The nanobody covers a surface of a bacterial BON domain-containing protein where a helix, exposing aliphatic and small polar side chains, lies beside an aspartate-bearing strand and a short, charged helical turn. All structures here are predictions, and each statement about binding rests on a computed assessment of their interfaces, with nothing measured.

Target sequence: MVVGGAAGGGYYVGKDQRSVGQISDDTAITARINSHYLRDPDIKSRDIDVDTYQGVVTLHGTVPSTQALGRAIAIAKATKGVKQVVSKLSVAPGQ

Starting nanobody sequence: QVQLVESGGGLVQAGGSLRLSCAASGRTSSIKTMGWFRQAPGKERESVAAIILIIAYMHYADSVKGRFTISRDNSKNTVYLQMNSLKPEDTAVYYCAAKDSAFNPYPKWYGYWGQGTQVTVSS

The predicted pose of the binder on its target:
């Protein structure tokens, strides 16, 4: 099944292999993770970009410490629907 | 390699309506989220509305819910912002933005931007 097929999304032809239901689920996962980051006092949610693809969460951006790095990853892993977390976060102390 | 062009801004009285358009051109196949930001003088640029194009998942700032509607035209690579019941506090430069991944409310994560269109709402 082709998600976002050629006719339905002139922007999306040929790149995204997910069904509409998978994309909806992934969008919900991203929203949950962002909500958790927003509520966390030691994570600057504006410095992390979250993208989810077929339950695999990729985290981009920076965190202020290795402790914050571990916590950001742990929050994502504990979020409903997440199958795997790929961290591309870097530590930027004093930021 | 992606160009975004806004149109539809202008001067309108409070209670009025405007419809903004954002036409995307160039290498648009990677774009997954498009949205509208606005910036009033002396304020930070803020998210107004966004749409994840393939599933039509829509996000709205609380201040515009029920008044603004984001939509898209798949045949023209165009995203619209219908702004109804306009208030003076909606006065700002409105920017179209695009991103190759999921929605994010912060401007720093958007890789493509239009030049902006002025919306002025008089009392």
């Amino acid at each position: 099944m082709v998600v976002g097929g050629a006719a339905g999304g002139g922007y999306y032809v040929g790149k995204d292999q997910r069904s509409v239901g998978q994309i909806s689920d992934d969008t919900a996962i991203t929203a949950r993770i962002n909500s958790h980051y927003l509520r966390d006092p030691d994570i600057k949610s504006r410095d992390i970009d979250v993208d989810t693809y077929q339950g695999v969460v990729t985290l981009h951006g920076t965190v202020p410490s290795t402790q914050a790095l571990g916590r950001a990853i742990a929050i994502a892993k504990a979020t409903k629907g997440v199958k795997q977390v790929v961290s591309k976060l870097s530590v930027a102390p004093g930021q | 390699q992606v160009q975004l062009v806004e149109s539809g801004g202008g001067l309108v009285q409070a209670g009025g309506s405007l419809r903004l358009s954002c036409a995307a051109s160039g290498r648009t196949s990677s774009i997954k989220t498009m949205g509208w930001f606005r910036q009033a003088p002396g304020k930070e640029r803020e998210s107004v509305a966004a749409i994840i194009l393939i599933i039509a998942y829509m996000h709205y700032a609380d201040s515009v819910k029920g008044r603004f509607t984001i939509s898209r035209d798949n045949s023209k690579n165009t995203v619209y912002l219908q702004m109804n019941s306009l208030k003076p506090e909606d006065t700002a430069v409105y920017y179209c933005a695009a991103k190759d991944s999921a929605f994010n409310p912060y401007p720093k994560w958007y890789g493509y931007w239009g030049q902006g269109t002025q919306v002025t709402v008089s009392s």

Residues are numbered sequentially along each chain, without an antibody numbering scheme. In the starting model, CDR2 residues I52, I54, I55 and Y57 lie along the target helix at V20, I23 and T27, while CDR3 engages the target from R46 to D51. Each round modifies, and is compared with, the parent sequence, meaning the best design up to that point.

Round 1 introduces K32->R in CDR1, and the modelled interface improves. The lysine only grazes target D16, whereas the arginine forms a salt bridge with target D51. The binder repositions, bringing its I55 against target S24 and its A102 against D51. These gains appear to outweigh the proximity of the arginine to the positive charge of target R18. R32 is carried forward.

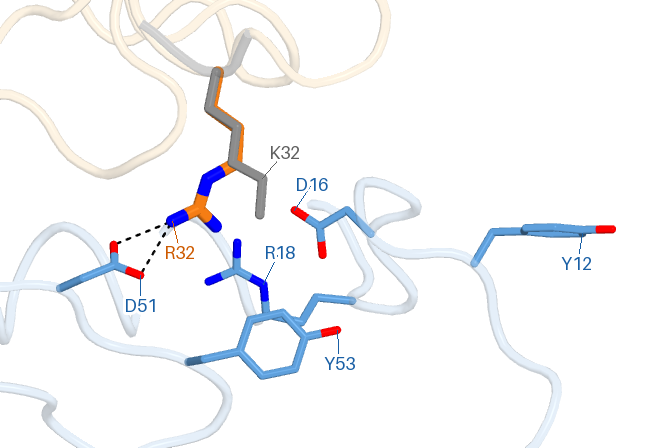
K32->R is shown with the old side chain in gray, the new one in orange and target residues Y12, D16, R18, D51 and Y53 in blue. The close-ups each come from a single predicted structure, whose polar contacts are dashed; the discussion ignores those that don't recur across predictions.

Round 2 tests I55->H in CDR2, and computed binding goes down. The isoleucine rests on target V20, I23 and S24, but the histidine, in a shifted pose, retains only I23. A polar ring probably suits this largely aliphatic patch less well, and a new hydrogen bond from binder S101 to target D49 does not compensate.

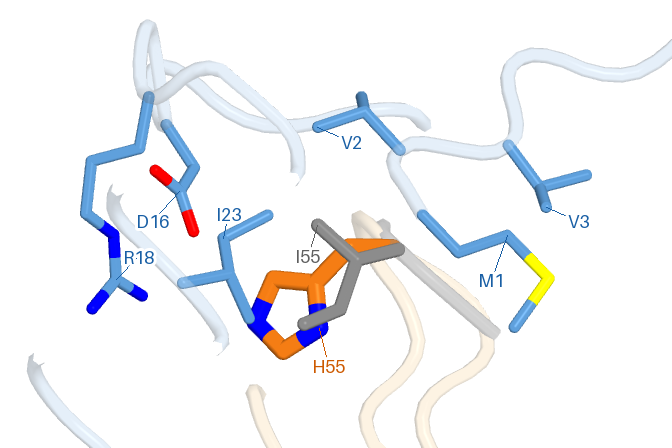
I55->H is shown near target V2, D16, R18 and I23, with the old binder laid onto the new pose.

Round 3 combines R32->P + I52->L + I55->L + K99->V, giving a far poorer predicted binder. The variant cannot be placed reliably on the target. In the parent sequence, R32 and K99 form salt bridges with target D51 and D49, and the isoleucines sit on the helix. Removing both positive charges is a plausible cause, although the effects of the four substitutions cannot be separated.

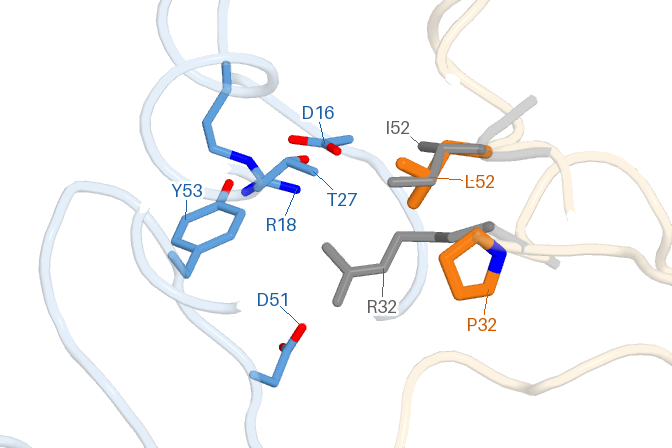
R32->P and I52->L are shown with target D16, R18, T27, D51 and Y53, the variant superposed on the parent pose.

In round 4, A102->G in CDR3 is computed to be unfavorable. Glycine keeps the backbone hydrogen bond to target D51 but lacks the alanine's packing against target T30 and D51. As the binder moves, its I55 also leaves target S24 and its S101 leaves D51. The methyl group may help seat the loop, and glycine may add unwanted flexibility.

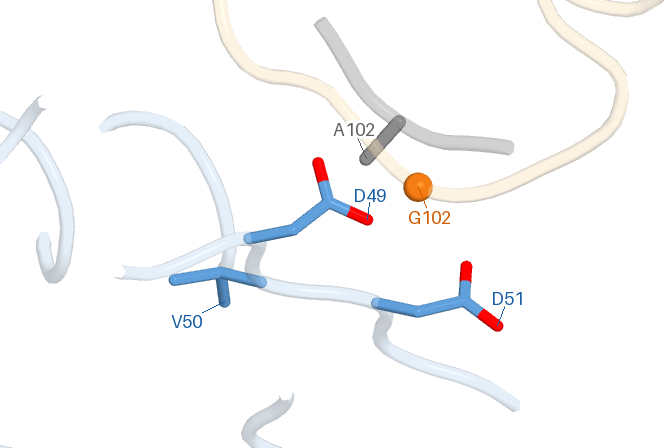
A102->G is shown beside target D49, V50 and D51, with the old binder laid onto the new pose.

Round 5 makes I54->V in CDR2, and predicted affinity is essentially unchanged. The smaller valine still meets target I23 but no longer reaches target D16, which suggests that the D16 contact contributes little. The parent sequence stays as it is.

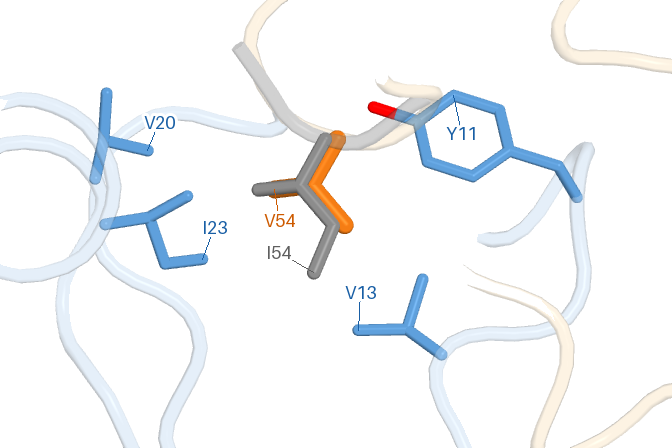
I54->V is shown with target Y11, V13, V20 and I23, the old binder superposed on the new pose.

Round 6 tries I54->L at the same position, and predicted affinity is higher. Leucine touches target D16 and I23 just as isoleucine does, while the pose adjusts and binder I55 loses target S24. The contacts do not explain the gain, though the different branching of leucine may fit better here. L54 enters the parent sequence.

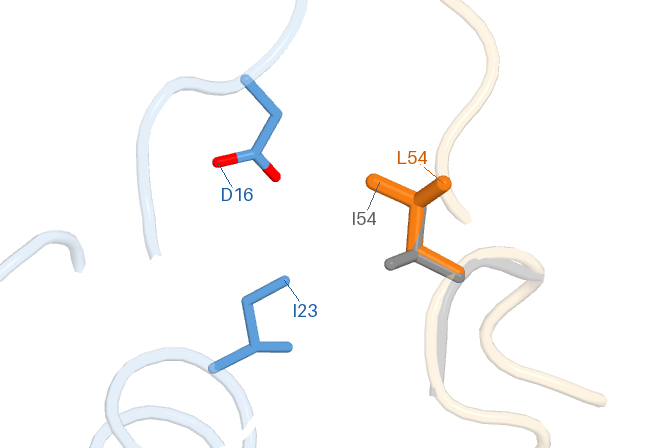
I54->L is shown beside target D16 and I23, with the old binder laid onto the new pose.

Round 7 applies R32->V + L54->F + I55->S + Y106->T, and the modelled interface deteriorates sharply. No dependable binding mode emerges. The set removes the charge that pairs with target D51, changes the size or polarity of the side chains over target I23, and takes away the CDR3 ring that lies against target R46. Any of these could contribute.

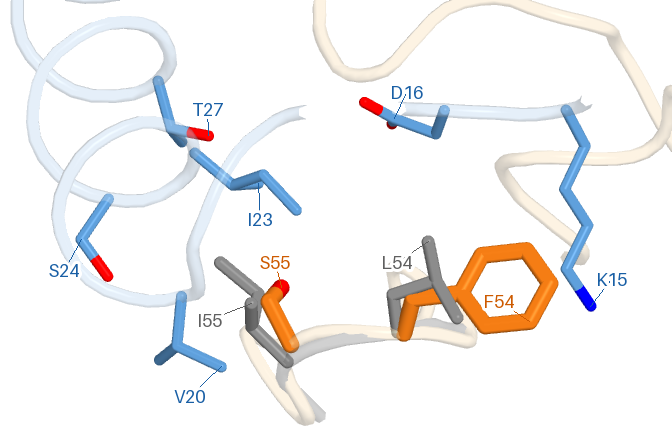
I55->S and L54->F are shown with target K15, D16, V20, I23, S24 and T27, the variant superposed on the parent pose.

With S101->G in round 8, computed binding holds about level. The CDR3 serine rests against target D51, whereas glycine hardly reaches it, and binder A102 also loses its packing there. That packing therefore seems dispensable, which points to the target T30 contact or loop flexibility as the likelier explanation for round 4. The parent sequence keeps S101.

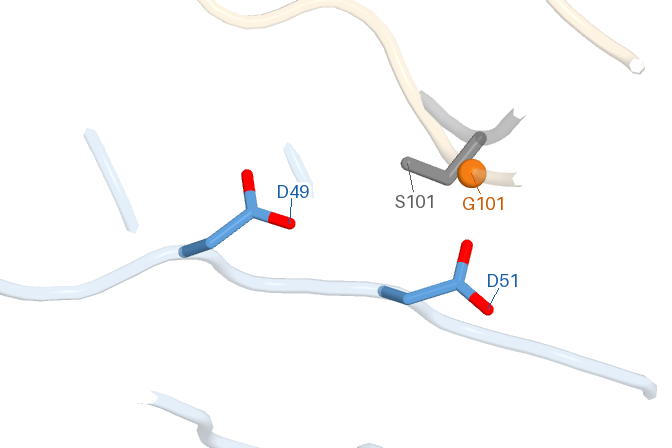
S101->G is shown next to target D49 and D51.

Round 9 alters CDR3 with S101->V + F103->Y + Y106->F + W109->I, and predicted affinity is much lower. The variant's position on the target is uncertain. In the parent sequence, F103 only brushes target N34 and Y106 leans on target R46, but W109 spreads over target D47, I48, D49, H60 and G61 and hydrogen-bonds to the R46 backbone. Isoleucine has neither the broad ring nor its hydrogen-bond donor, making it a likely contributor, though this round does not isolate it.

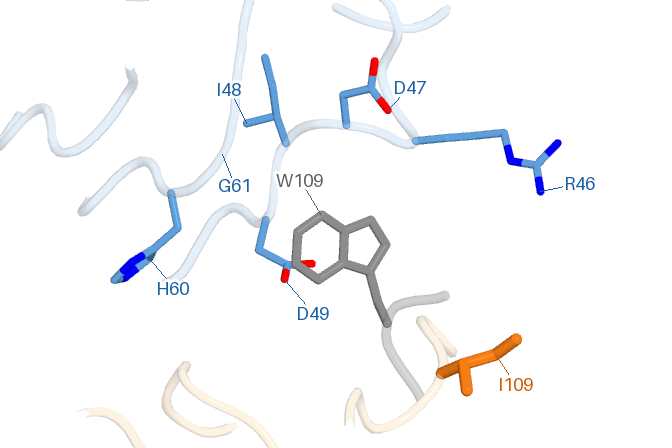
W109->I is shown among target R46, D47, I48, D49, H60 and G61.

In round 10, Y57->N + Y106->G is computed to be strongly unfavorable. The parent's tyrosines cover separate parts of the target, Y57 at T27 and Y106 at R46, and the variant has no trustworthy placement. Losing aromatic packing in CDR2 and CDR3 at once may leave too little support, but the share of each is unknown.

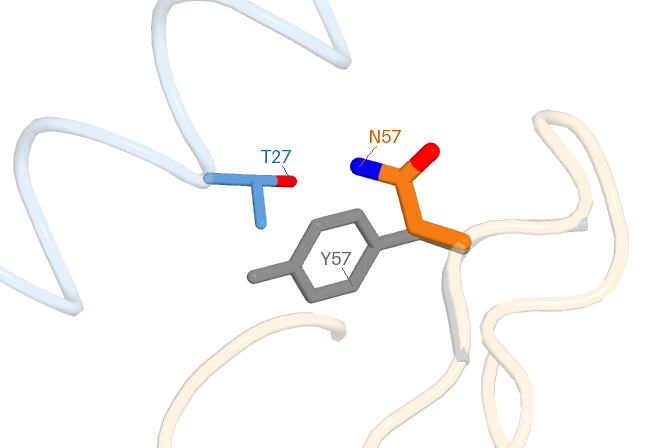
Y57->N is shown with target T27, the variant superposed on the parent pose.

Round 11 pairs K99->R + A102->D in CDR3, and computed binding goes up. Arginine preserves the salt bridge with target D49. The aspartate keeps the backbone hydrogen bond to target D51, packs against and hydrogen-bonds to target T30, and also bonds to the backbone of target T52. Nearby, binder S101 exchanges packing for a hydrogen bond with D51, and binder Y106 gains one with target S45. This polar network plausibly offsets the placement of D102 near the like-charged D51. Neither substitution is tested alone, and both are carried forward.

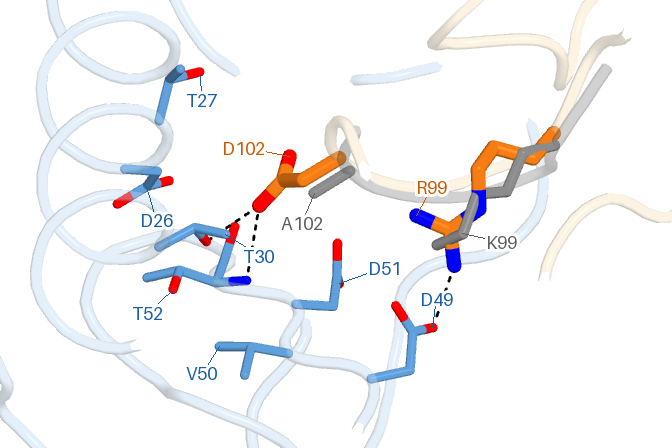
A102->D and K99->R are shown with target D26, T27, T30, D49, V50, D51 and T52.

Round 12 introduces S30->D + I55->L, and the result is a poorer predicted binder. S30 in CDR1 has no consistent partner, whereas the aspartate forms a salt bridge with target K15. The leucine keeps target V20, I23 and S24 and adds T27. These added contacts do not account for the decline, although the accompanying change of pose may carry a cost.

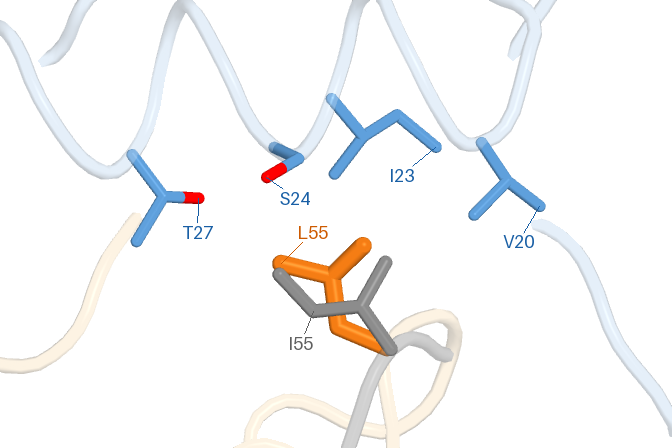
I55->L is shown against target V20, I23, S24 and T27.

Round 13 combines I55->V + Y57->W + S101->G + P105->I, and the modelled interface improves. In an adjusted pose, V55 holds target V20 and I23 but releases S24, and W57 takes the tyrosine's place on target T27. G101 gives up the hydrogen bond to target D51, and binder position 105 has no stable contact before or after. A broader ring on the helix or a change in CDR3 shape could be responsible, but the contacts offer no clear explanation. All four substitutions join the parent sequence.

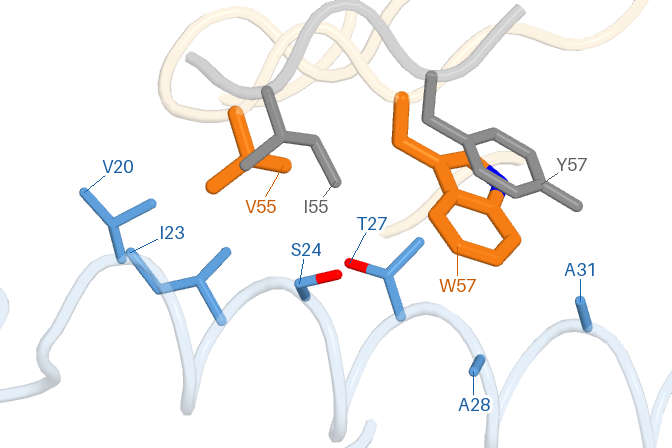
I55->V and Y57->W are shown along target V20, I23, S24, T27, A28 and A31.

With Y106->E + K108->N in round 14, predicted affinity is lower. The glutamate stays against target R46 and forms a salt bridge with it, but loses the tyrosine's hydrogen bond and packing with target S45. The asparagine forfeits the lysine's salt bridge to target D47 and merely skims R46. The new charge pair apparently does not repay these losses.

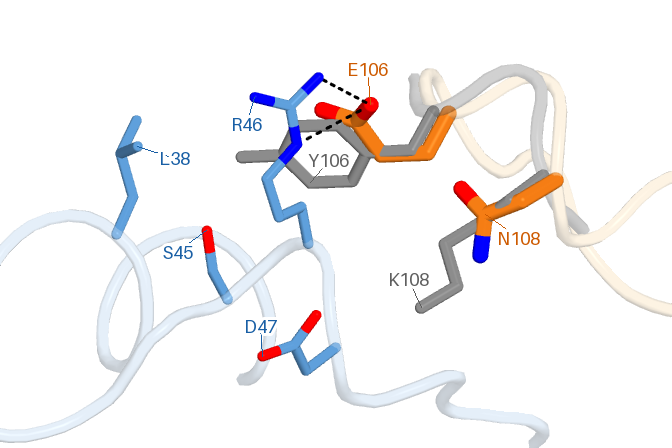
Y106->E and K108->N are shown with target L38, S45, R46 and D47.

Round 15 tests L53->Y + R99->Q, and computed binding goes down. L53 in CDR2 has no persistent contact in this parent, and tyrosine comes only marginally within reach of target I23. Glutamine cannot maintain the salt bridge with target D49. As the binder shifts, its V55 picks up target S24, but its R32 loses the salt bridge with target D51. Weaker charge pairing along the acidic strand is the likeliest cause, although an effect of Y53 cannot be excluded.

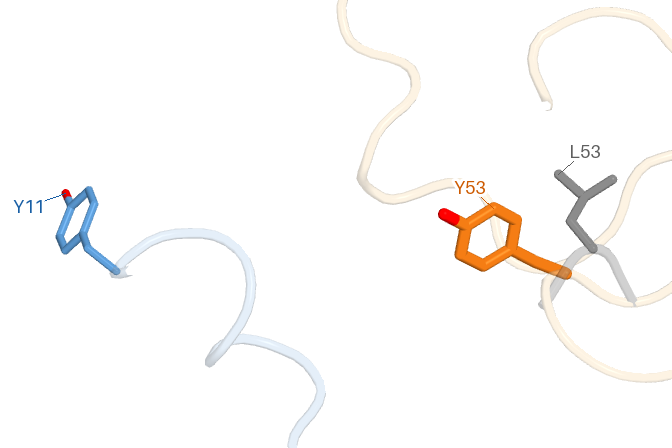
L53->Y is shown near target Y11.

Round 16 makes W109->D in CDR3, and the modelled interface deteriorates severely. The tryptophan's packing on target D47, I48, D49 and G61 disappears, along with its hydrogen bond to the target R46 backbone, and a negative charge now sits beside D49. In the altered pose, binder K108 loses its salt bridge with D47. Binder Y106 and K108 bond to the R46 backbone instead, and binder W57 reaches target A31, without making up the difference. Lost packing and charge repulsion probably both matter.

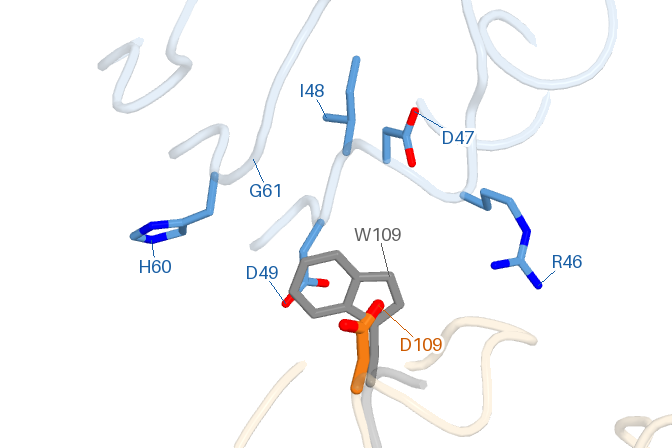
W109->D is shown among target R46, D47, I48, D49, H60 and G61.

The best design overall is that of round 13, which carries K32->R + I54->L + I55->V + Y57->W + K99->R + S101->G + A102->D + P105->I. It is a far better predicted binder than the starting nanobody, and its interface is modelled with confidence.

Final sequence: QVQLVESGGGLVQAGGSLRLSCAASGRTSSIRTMGWFRQAPGKERESVAAIILLVAWMHYADSVKGRFTISRDNSKNTVYLQMNSLKPEDTAVYYCAARDGDFNIYPKWYGYWGQGTQVTVSS

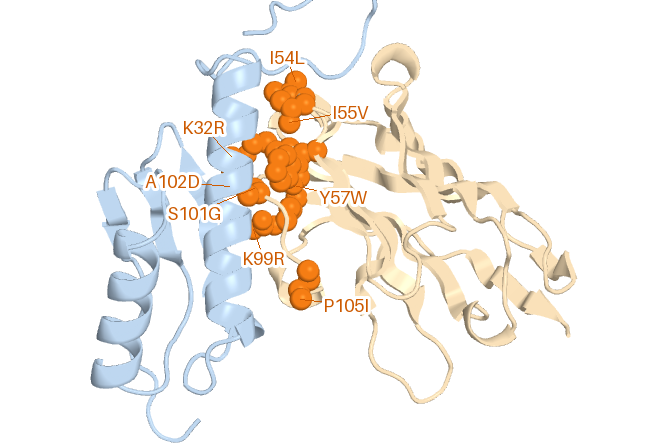
The whole final complex is shown with the target in pale blue, the binder in pale orange and the side chains that differ from the start as orange spheres.

Against this target, the predictions favor positive side chains facing the exposed aspartates: binder R32 at target D51, R99 at D49 and K108 at D47, with binder N104 also hydrogen-bonding to D49. They favor tryptophan at binder position 109, lying across the strand and bonding to the target R46 backbone, and tyrosine at 106 against target S45 and R46. Binder position 102 does best with a side chain that reaches target T30, with aspartate preferred in combination with R99, while 101 tolerates glycine. Over the helix, the models prefer aliphatic residues at binder positions 54 and 55, covering target V20 and I23, and an aromatic ring at 57 on target T27.

The predictions disfavor an acid at binder position 109, histidine at 55 and glycine at 102, as well as combinations that strip away the positive charges or the aromatic contacts. Additional contacts alone do not guarantee higher predicted affinity, particularly when the pose changes with them.